# Reading a nanobody interface, substitution by substitution

The starting design is a nanobody that meets its target, a bacterial nuclear transport factor 2 family protein, through the CDR2 and CDR3 loops. All structures and outcomes here are computed predictions, untested by experiment.

Target sequence: MSDTTTDALREITEARAIEILKAKYFRLLDTKQWDAWRALFTDDFEGTYEGPHPDIQFSSADEMVAMNRKMLADASTVHHGHTPEIDLTGADTATGIWAMVDIVKLGDGFTGYGHYHDEYRKVNGEWKIAKTHLRRTVVEPGTPREA

Starting design: QVQLQESGGGLVMTGGSLRLSCAVSGRTDDNLDIAWFRQAPGKEREFVSGMQDILDSTYSADSVKDRFTISRDKTKNTVYLQMNSLKPEDTAVYYCAAVRSRGLLVTFEERFFRYWGQGTQVTVSS

The predicted pose of the binder on its target:
Amino acid sequence: MSDTTTDALREITEARAIEILKAKYFRLLDTKQWDAWRALFTDDFEGTYEGPHPDIQFSSADEMVAMNRKMLADASTVHHGHTPEIDLTGADTATGIWAMVDIVKLGDGFTGYGHYHDEYRKVNGEWKIAKTHLRRTVVEPGTPREA
Amino acid sequence: QVQLQESGGGLVMTGGSLRLSCAVSGRTDDNLDIAWFRQAPGKEREFVSGMQDILDSTYSADSVKDRFTISRDKTKNTVYLQMNSLKPEDTAVYYCAAVRSRGLLVTFEERFFRYWGQGTQVTVSS
């Protein structure tokens, strides 16, 4: 198999593994499998939820998990990502930009639209999320009351 | 049904202080995000200061962040807006607004707030 064919196969295979990682991120969050969700992140993970106002910063995965566990305990949620732009930036590093929609049913709830800007690192042969920056560009109230 | 009642408005001289109160009643076993908005004559209603209950976090518009402080007394189900160093530009009707918290979304755009008080007039004279 040529070096060009082996490189292309590797790129496809690694991109697919990152897609599966992100799919697990969405599913485990929505099903509230917090220990399994935590395991998707590196030990030095940091993250940002950027919304209309203001930003929420996480300096660790444990902090992000604890806050999401508290905030979403009584919520029903859907988090979907699609049309990723995945770039293998090194042997064990990558980035991903995901278009996204999230639906949170808690009180009136909301639907959010935007992009995840993720950084990934391969740790012991497994891809993990090293950084997440969620940028919501559009937010709609879930069930606004009519006047 | 959540109900909000503002009080504490009035006439005050430039440089003075005023404390607005928002009494919250009705079903209050849910987490409520509460905010103050204001509307000056001929202007759109604008965000002043808000509080997200679940995160126990407060936020203020840049124009007031060094002068106004939002706070809460959970035993009285009352939210306060302490307004210091008042300017004529602060003259407006001040509204208390509330909504049930929506996870980790933090927004103080008025279209996201479901419950509104009737407003209290604040007039800052020269």

Numbering runs sequentially along each chain, not by an antibody scheme. In CDR2, I54 and L55 lean on the target helix bearing M71. In CDR3, L104 reaches that helix and target Y49, L105 and F112 cover target V139, and arginines pair with target D108 and E140. Each mutant is compared with the parent sequence, the best design so far.

## R102S

What happens to binding when the binder carries R102S?

Result: Binding probably improves, and this mutant becomes the parent sequence.

Serine gives up the CDR3 arginine's salt bridge to target D108, keeping only contact with target G109. Binder V99 and R100 now engage that aspartate, so the smaller residue may let its neighbors settle against the loop.

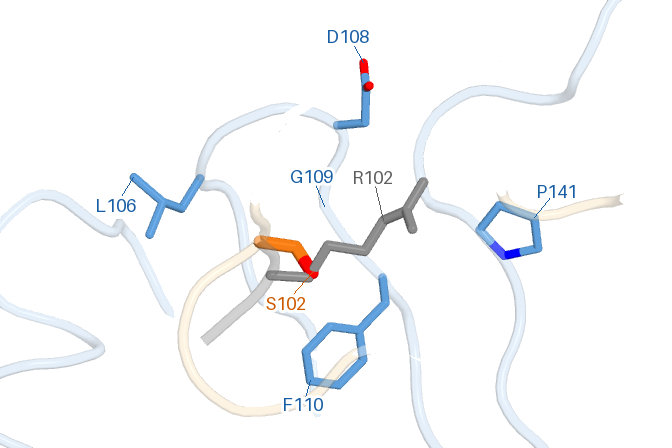
R102S beside target D108, G109 and F110, with the old side chain gray, the new one orange and target residues blue. Only one of the repeated predictions is pictured each time, with dashes for its possible hydrogen bonds; the text goes by what most predictions agree on, which may be fewer bonds.

## L55I

Can L55I be regarded as beneficial for engaging the target?

Result: No, it is predicted to be inconsequential, and leucine stays.

Both isomers rest on target M67 and M71, whose flexible side chains apparently accommodate either shape.

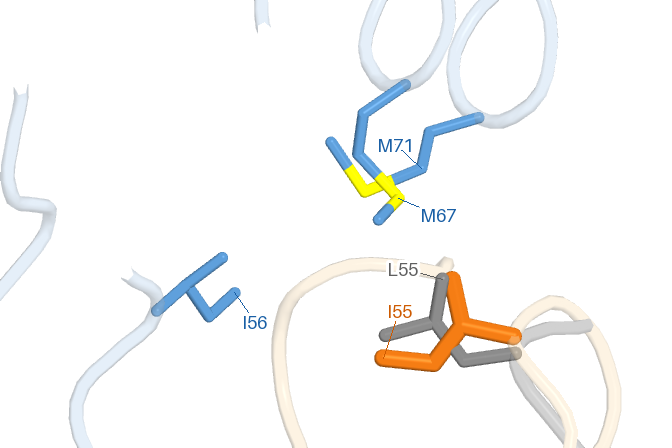
L55I with target I56, M67 and M71.

## F112V

Consider F112V. Does it raise, lower or preserve binding?

Result: It lowers predicted binding.

Phenylalanine spans target V139 through P141, whereas valine reaches only the proline. Binder R111 also loses its salt bridge to target E140. Despite new contacts elsewhere, valine seems too short for this strand.

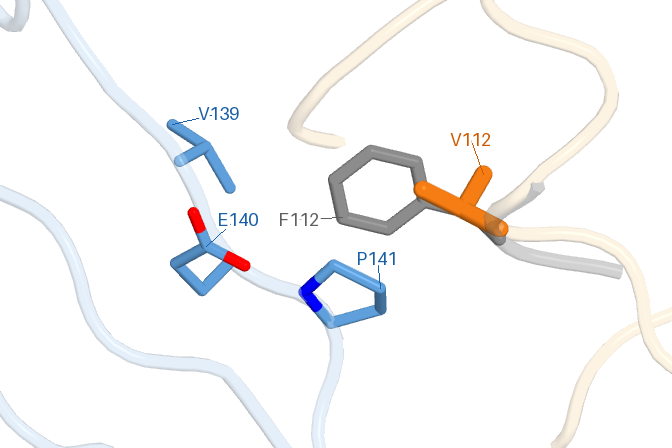
F112V with target V139, E140 and P141.

## V99I

What does V99I do to binding?

Result: Binding probably stays level, so valine remains.

Either CDR3 residue lies against target D108, whose charge offers little to extra hydrocarbon. Contacts gained by binder L104 and R114 bring no evident benefit.

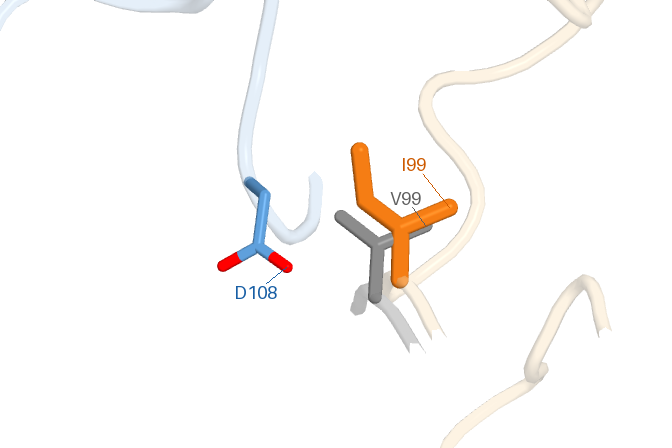
V99I with target D108.

## L104F, V106L and F108L

Are L104F, V106L and F108L beneficial together?

Result: Yes, the prediction favors them, and all three enter the parent sequence.

Binder F104 keeps target Y49 and M71 and trades M67 for F110, plausibly suiting these aromatic surroundings. Binder 106 remains peripheral. Binder L108 keeps target P54, adds H53 and forms a backbone hydrogen bond with P52. No single substitution can claim the gain.

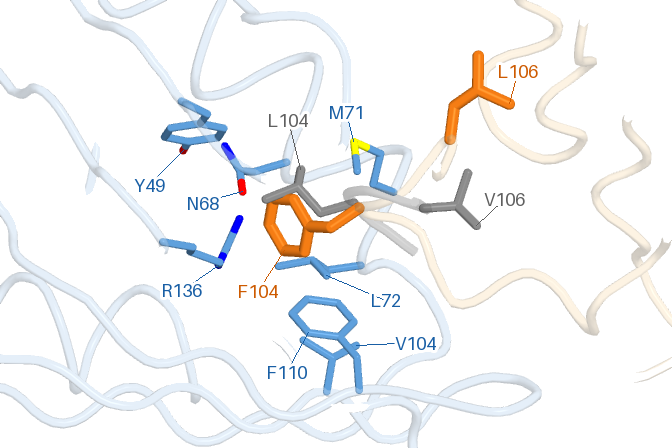
L104F and V106L with target Y49, M71 and F110.

## L55F, Y59R and G103D

Consider L55F, Y59R and G103D. Do they raise, lower or preserve binding?

Result: They sharply lower predicted binding.

In the parent sequence, L55 lies on the target helix, Y59 meets target P54, and G103 skims target M71 and L106. The mutant cannot be placed reliably, so its contacts are unknown. Added bulk or charge near nonpolar surfaces could be responsible.

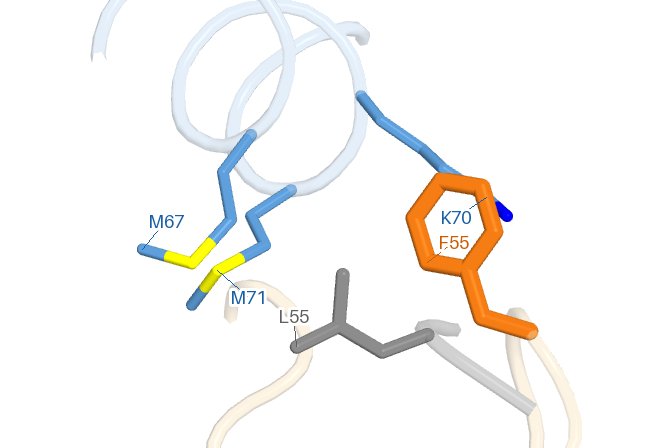
L55F, laid onto the parent's pose, with target M67, K70 and M71.

## I54P, F104W and L106F

How does binding respond to I54P, F104W and L106F?

Result: It probably deteriorates.

Binder 54 shifts from target K70 to M71, and 106 still only grazes the surface. Tryptophan reaches further, touching target I56, F58 and L72 and hydrogen bonding to N68, but binder L108 loses its backbone bond. The larger ring may displace CDR3, or proline may strain CDR2.

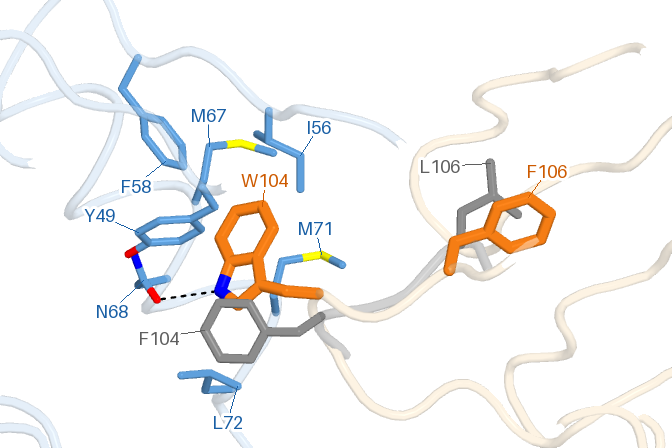
F104W and L106F with target Y49, F58, N68 and M71.

## I54E, G103L and L105V

Do I54E, G103L and L105V benefit the binder?

Result: No, they are predicted to be strongly detrimental.

Glutamate forms a salt bridge with target K70, and L103 gains nonpolar contacts with target M71, L72 and F110. However, V105 no longer reaches that phenylalanine, and binder R100 loses its backbone pairing with target D108. Replacing glycine may distort the loop, though its effect is not isolated.

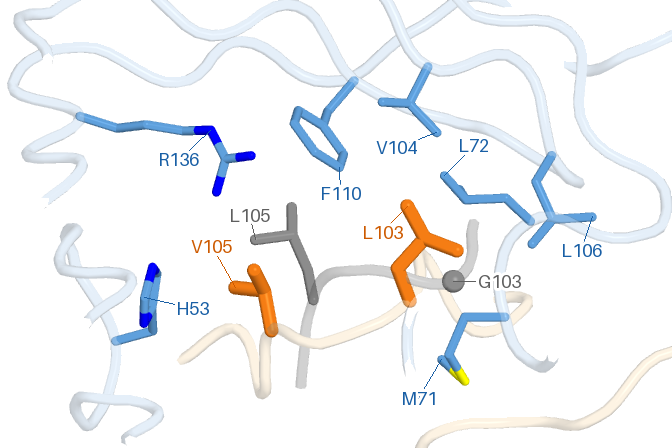
L105V and G103L with target H53, M71 and F110.

## Y59I, R100H and E109K

Take Y59I, R100H and E109K. Is binding raised, lowered or preserved?

Result: It is predicted to fall.

Binder 59 still meets target P54, and 109 stays marginal. Histidine, shorter and mostly neutral, keeps target G107 but loses arginine's salt bridge and hydrogen bonds to D108, the likeliest cause.

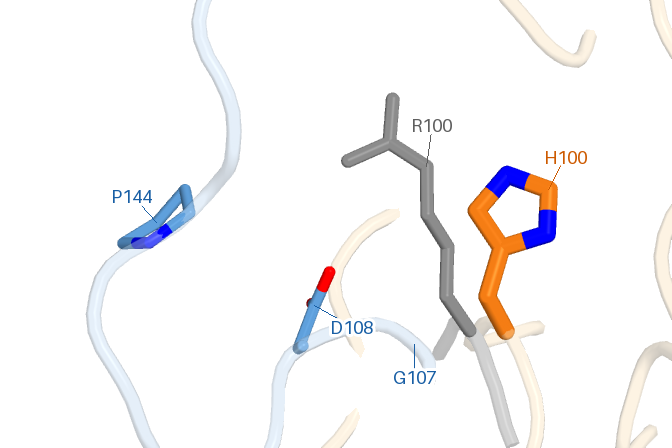
R100H with target G107, D108 and P144.

## L108H

What happens to binding with L108H?

Result: Binding probably deteriorates.

Leucine rests on target H53 and P54 while its backbone bonds to P52. Histidine merely brushes P52, suggesting that a polar ring seats poorly on this proline-rich loop.

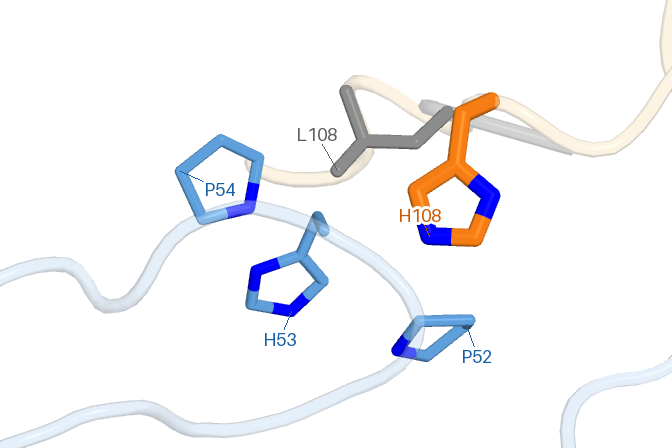
L108H with target P52, H53 and P54.

## Q52L, L105I and R114H

Can Q52L, L105I and R114H be regarded as beneficial?

Result: No, they are predicted to be detrimental.

Binder 52, previously without a stable partner, just reaches target M71. Isoleucine retains target H53 and F110 and adds R136. Histidine drops arginine's hydrogen bond to target G142, and binder L108's backbone bond also disappears. These losses may outweigh the added packing.

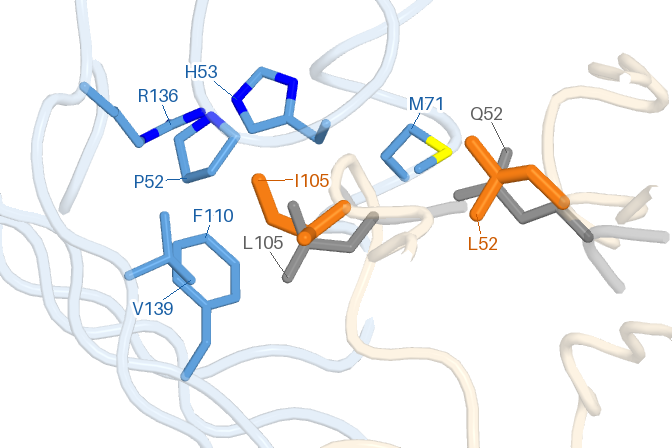
L105I and Q52L with target H53, M71, F110 and R136.

## Y59E, F104V and L108V

Consider Y59E, F104V and L108V. Do they raise, lower or preserve binding?

Result: They lower predicted binding.

Glutamate still touches target P54, but binder V104 loses target Y49 and M71. V108 keeps its backbone bond without covering target H53 and P54. Both valines seem too small.

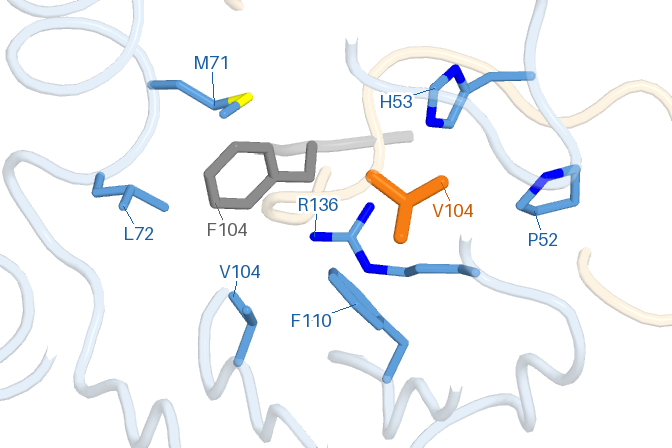
F104V with target M71, L72 and F110.

## L55Y

How does binding change with L55Y?

Result: It probably weakens.

Tyrosine touches the same target M67, K70 and M71 as leucine, so the contacts do not explain the decline.

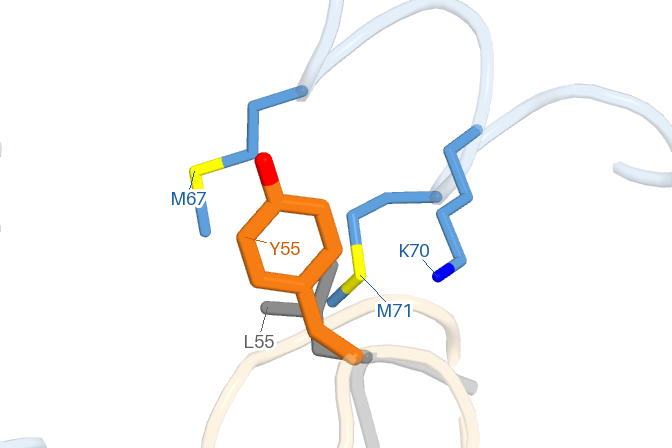
L55Y with target M67, K70 and M71.

## Q52F, S102L and F104G

Are Q52F, S102L and F104G helpful for engagement?

Result: No, the prediction goes against them.

Binder 52 still lacks a partner, and 102 still meets target G109. Glycine gives up the ring's packing on target Y49, M71 and F110, while binder R100 loses part of its hold on target G107 and D108. Either loss could matter.

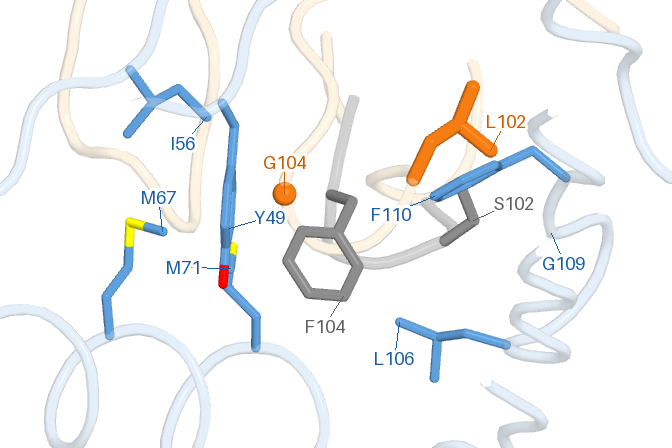
F104G and S102L with target Y49, M71, G109 and F110.

## I54K, T107M and F112L

Consider I54K, T107M and F112L. Is binding raised, lowered or preserved?

Result: Predicted binding rises, and all three are kept.

Binder 54 moves from target K70 to M71. Methionine spans target P52 and F110, where threonine only grazed the proline. Leucine keeps target V139 and P141 and adds P52 and E140, while binder S102 gains hydrogen bonds to the target backbone. Closer packing plausibly helps, but the credit cannot be divided.

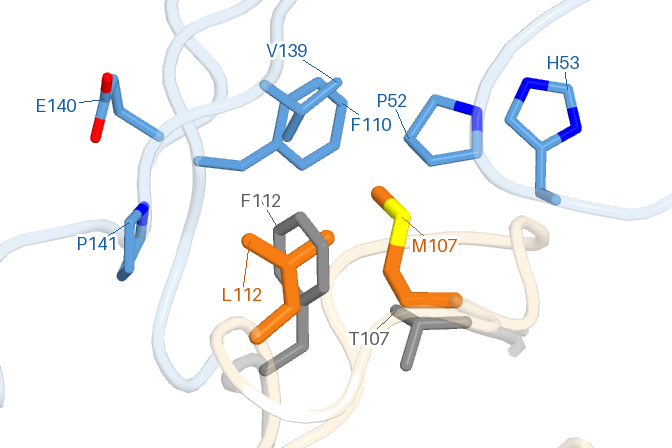
F112L and T107M with target P52, F110, V139 and P141.

## What this target wants

The best design combines R102S, L104F, V106L, F108L, I54K, T107M and F112L. It has a confidently modelled interface and is predicted to bind far better than the start.

Final design: QVQLQESGGGLVMTGGSLRLSCAVSGRTDDNLDIAWFRQAPGKEREFVSGMQDKLDSTYSADSVKDRFTISRDKTKNTVYLQMNSLKPEDTAVYYCAAVRSSGFLLMLEERLFRYWGQGTQVTVSS

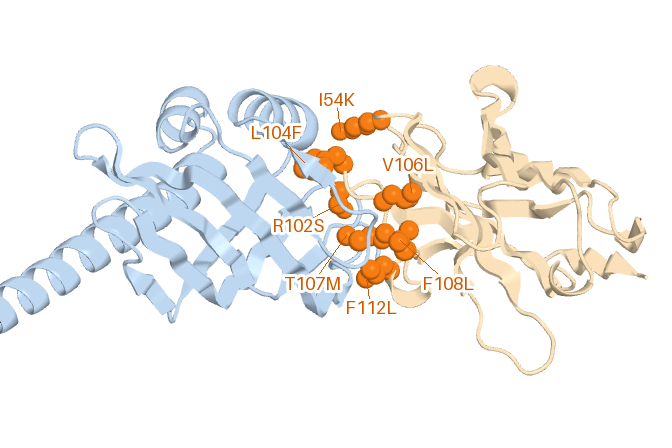
The final complex, with the target pale blue, the binder pale orange and side chains changed from the start as orange spheres.

The predictions favor nonpolar binder side chains of fitting size: leucine or isoleucine at 55 against the target's methionines, phenylalanine at 104 beside target Y49, leucines at 105, 108 and 112, and methionine at 107 near target P52. Around this core, they favor a small serine at 102, with arginines at 100 and 114 facing target D108 and at 111 facing target E140.

They disfavor tyrosine at binder 55, histidine at 108 and valine at 112. Less certainly, since these substitutions came in groups, they argue against replacing binder G103 or R100 and against shrinking or enlarging F104. Extra contacts alone do not predict a better binder, particularly when backbone hydrogen bonds are lost.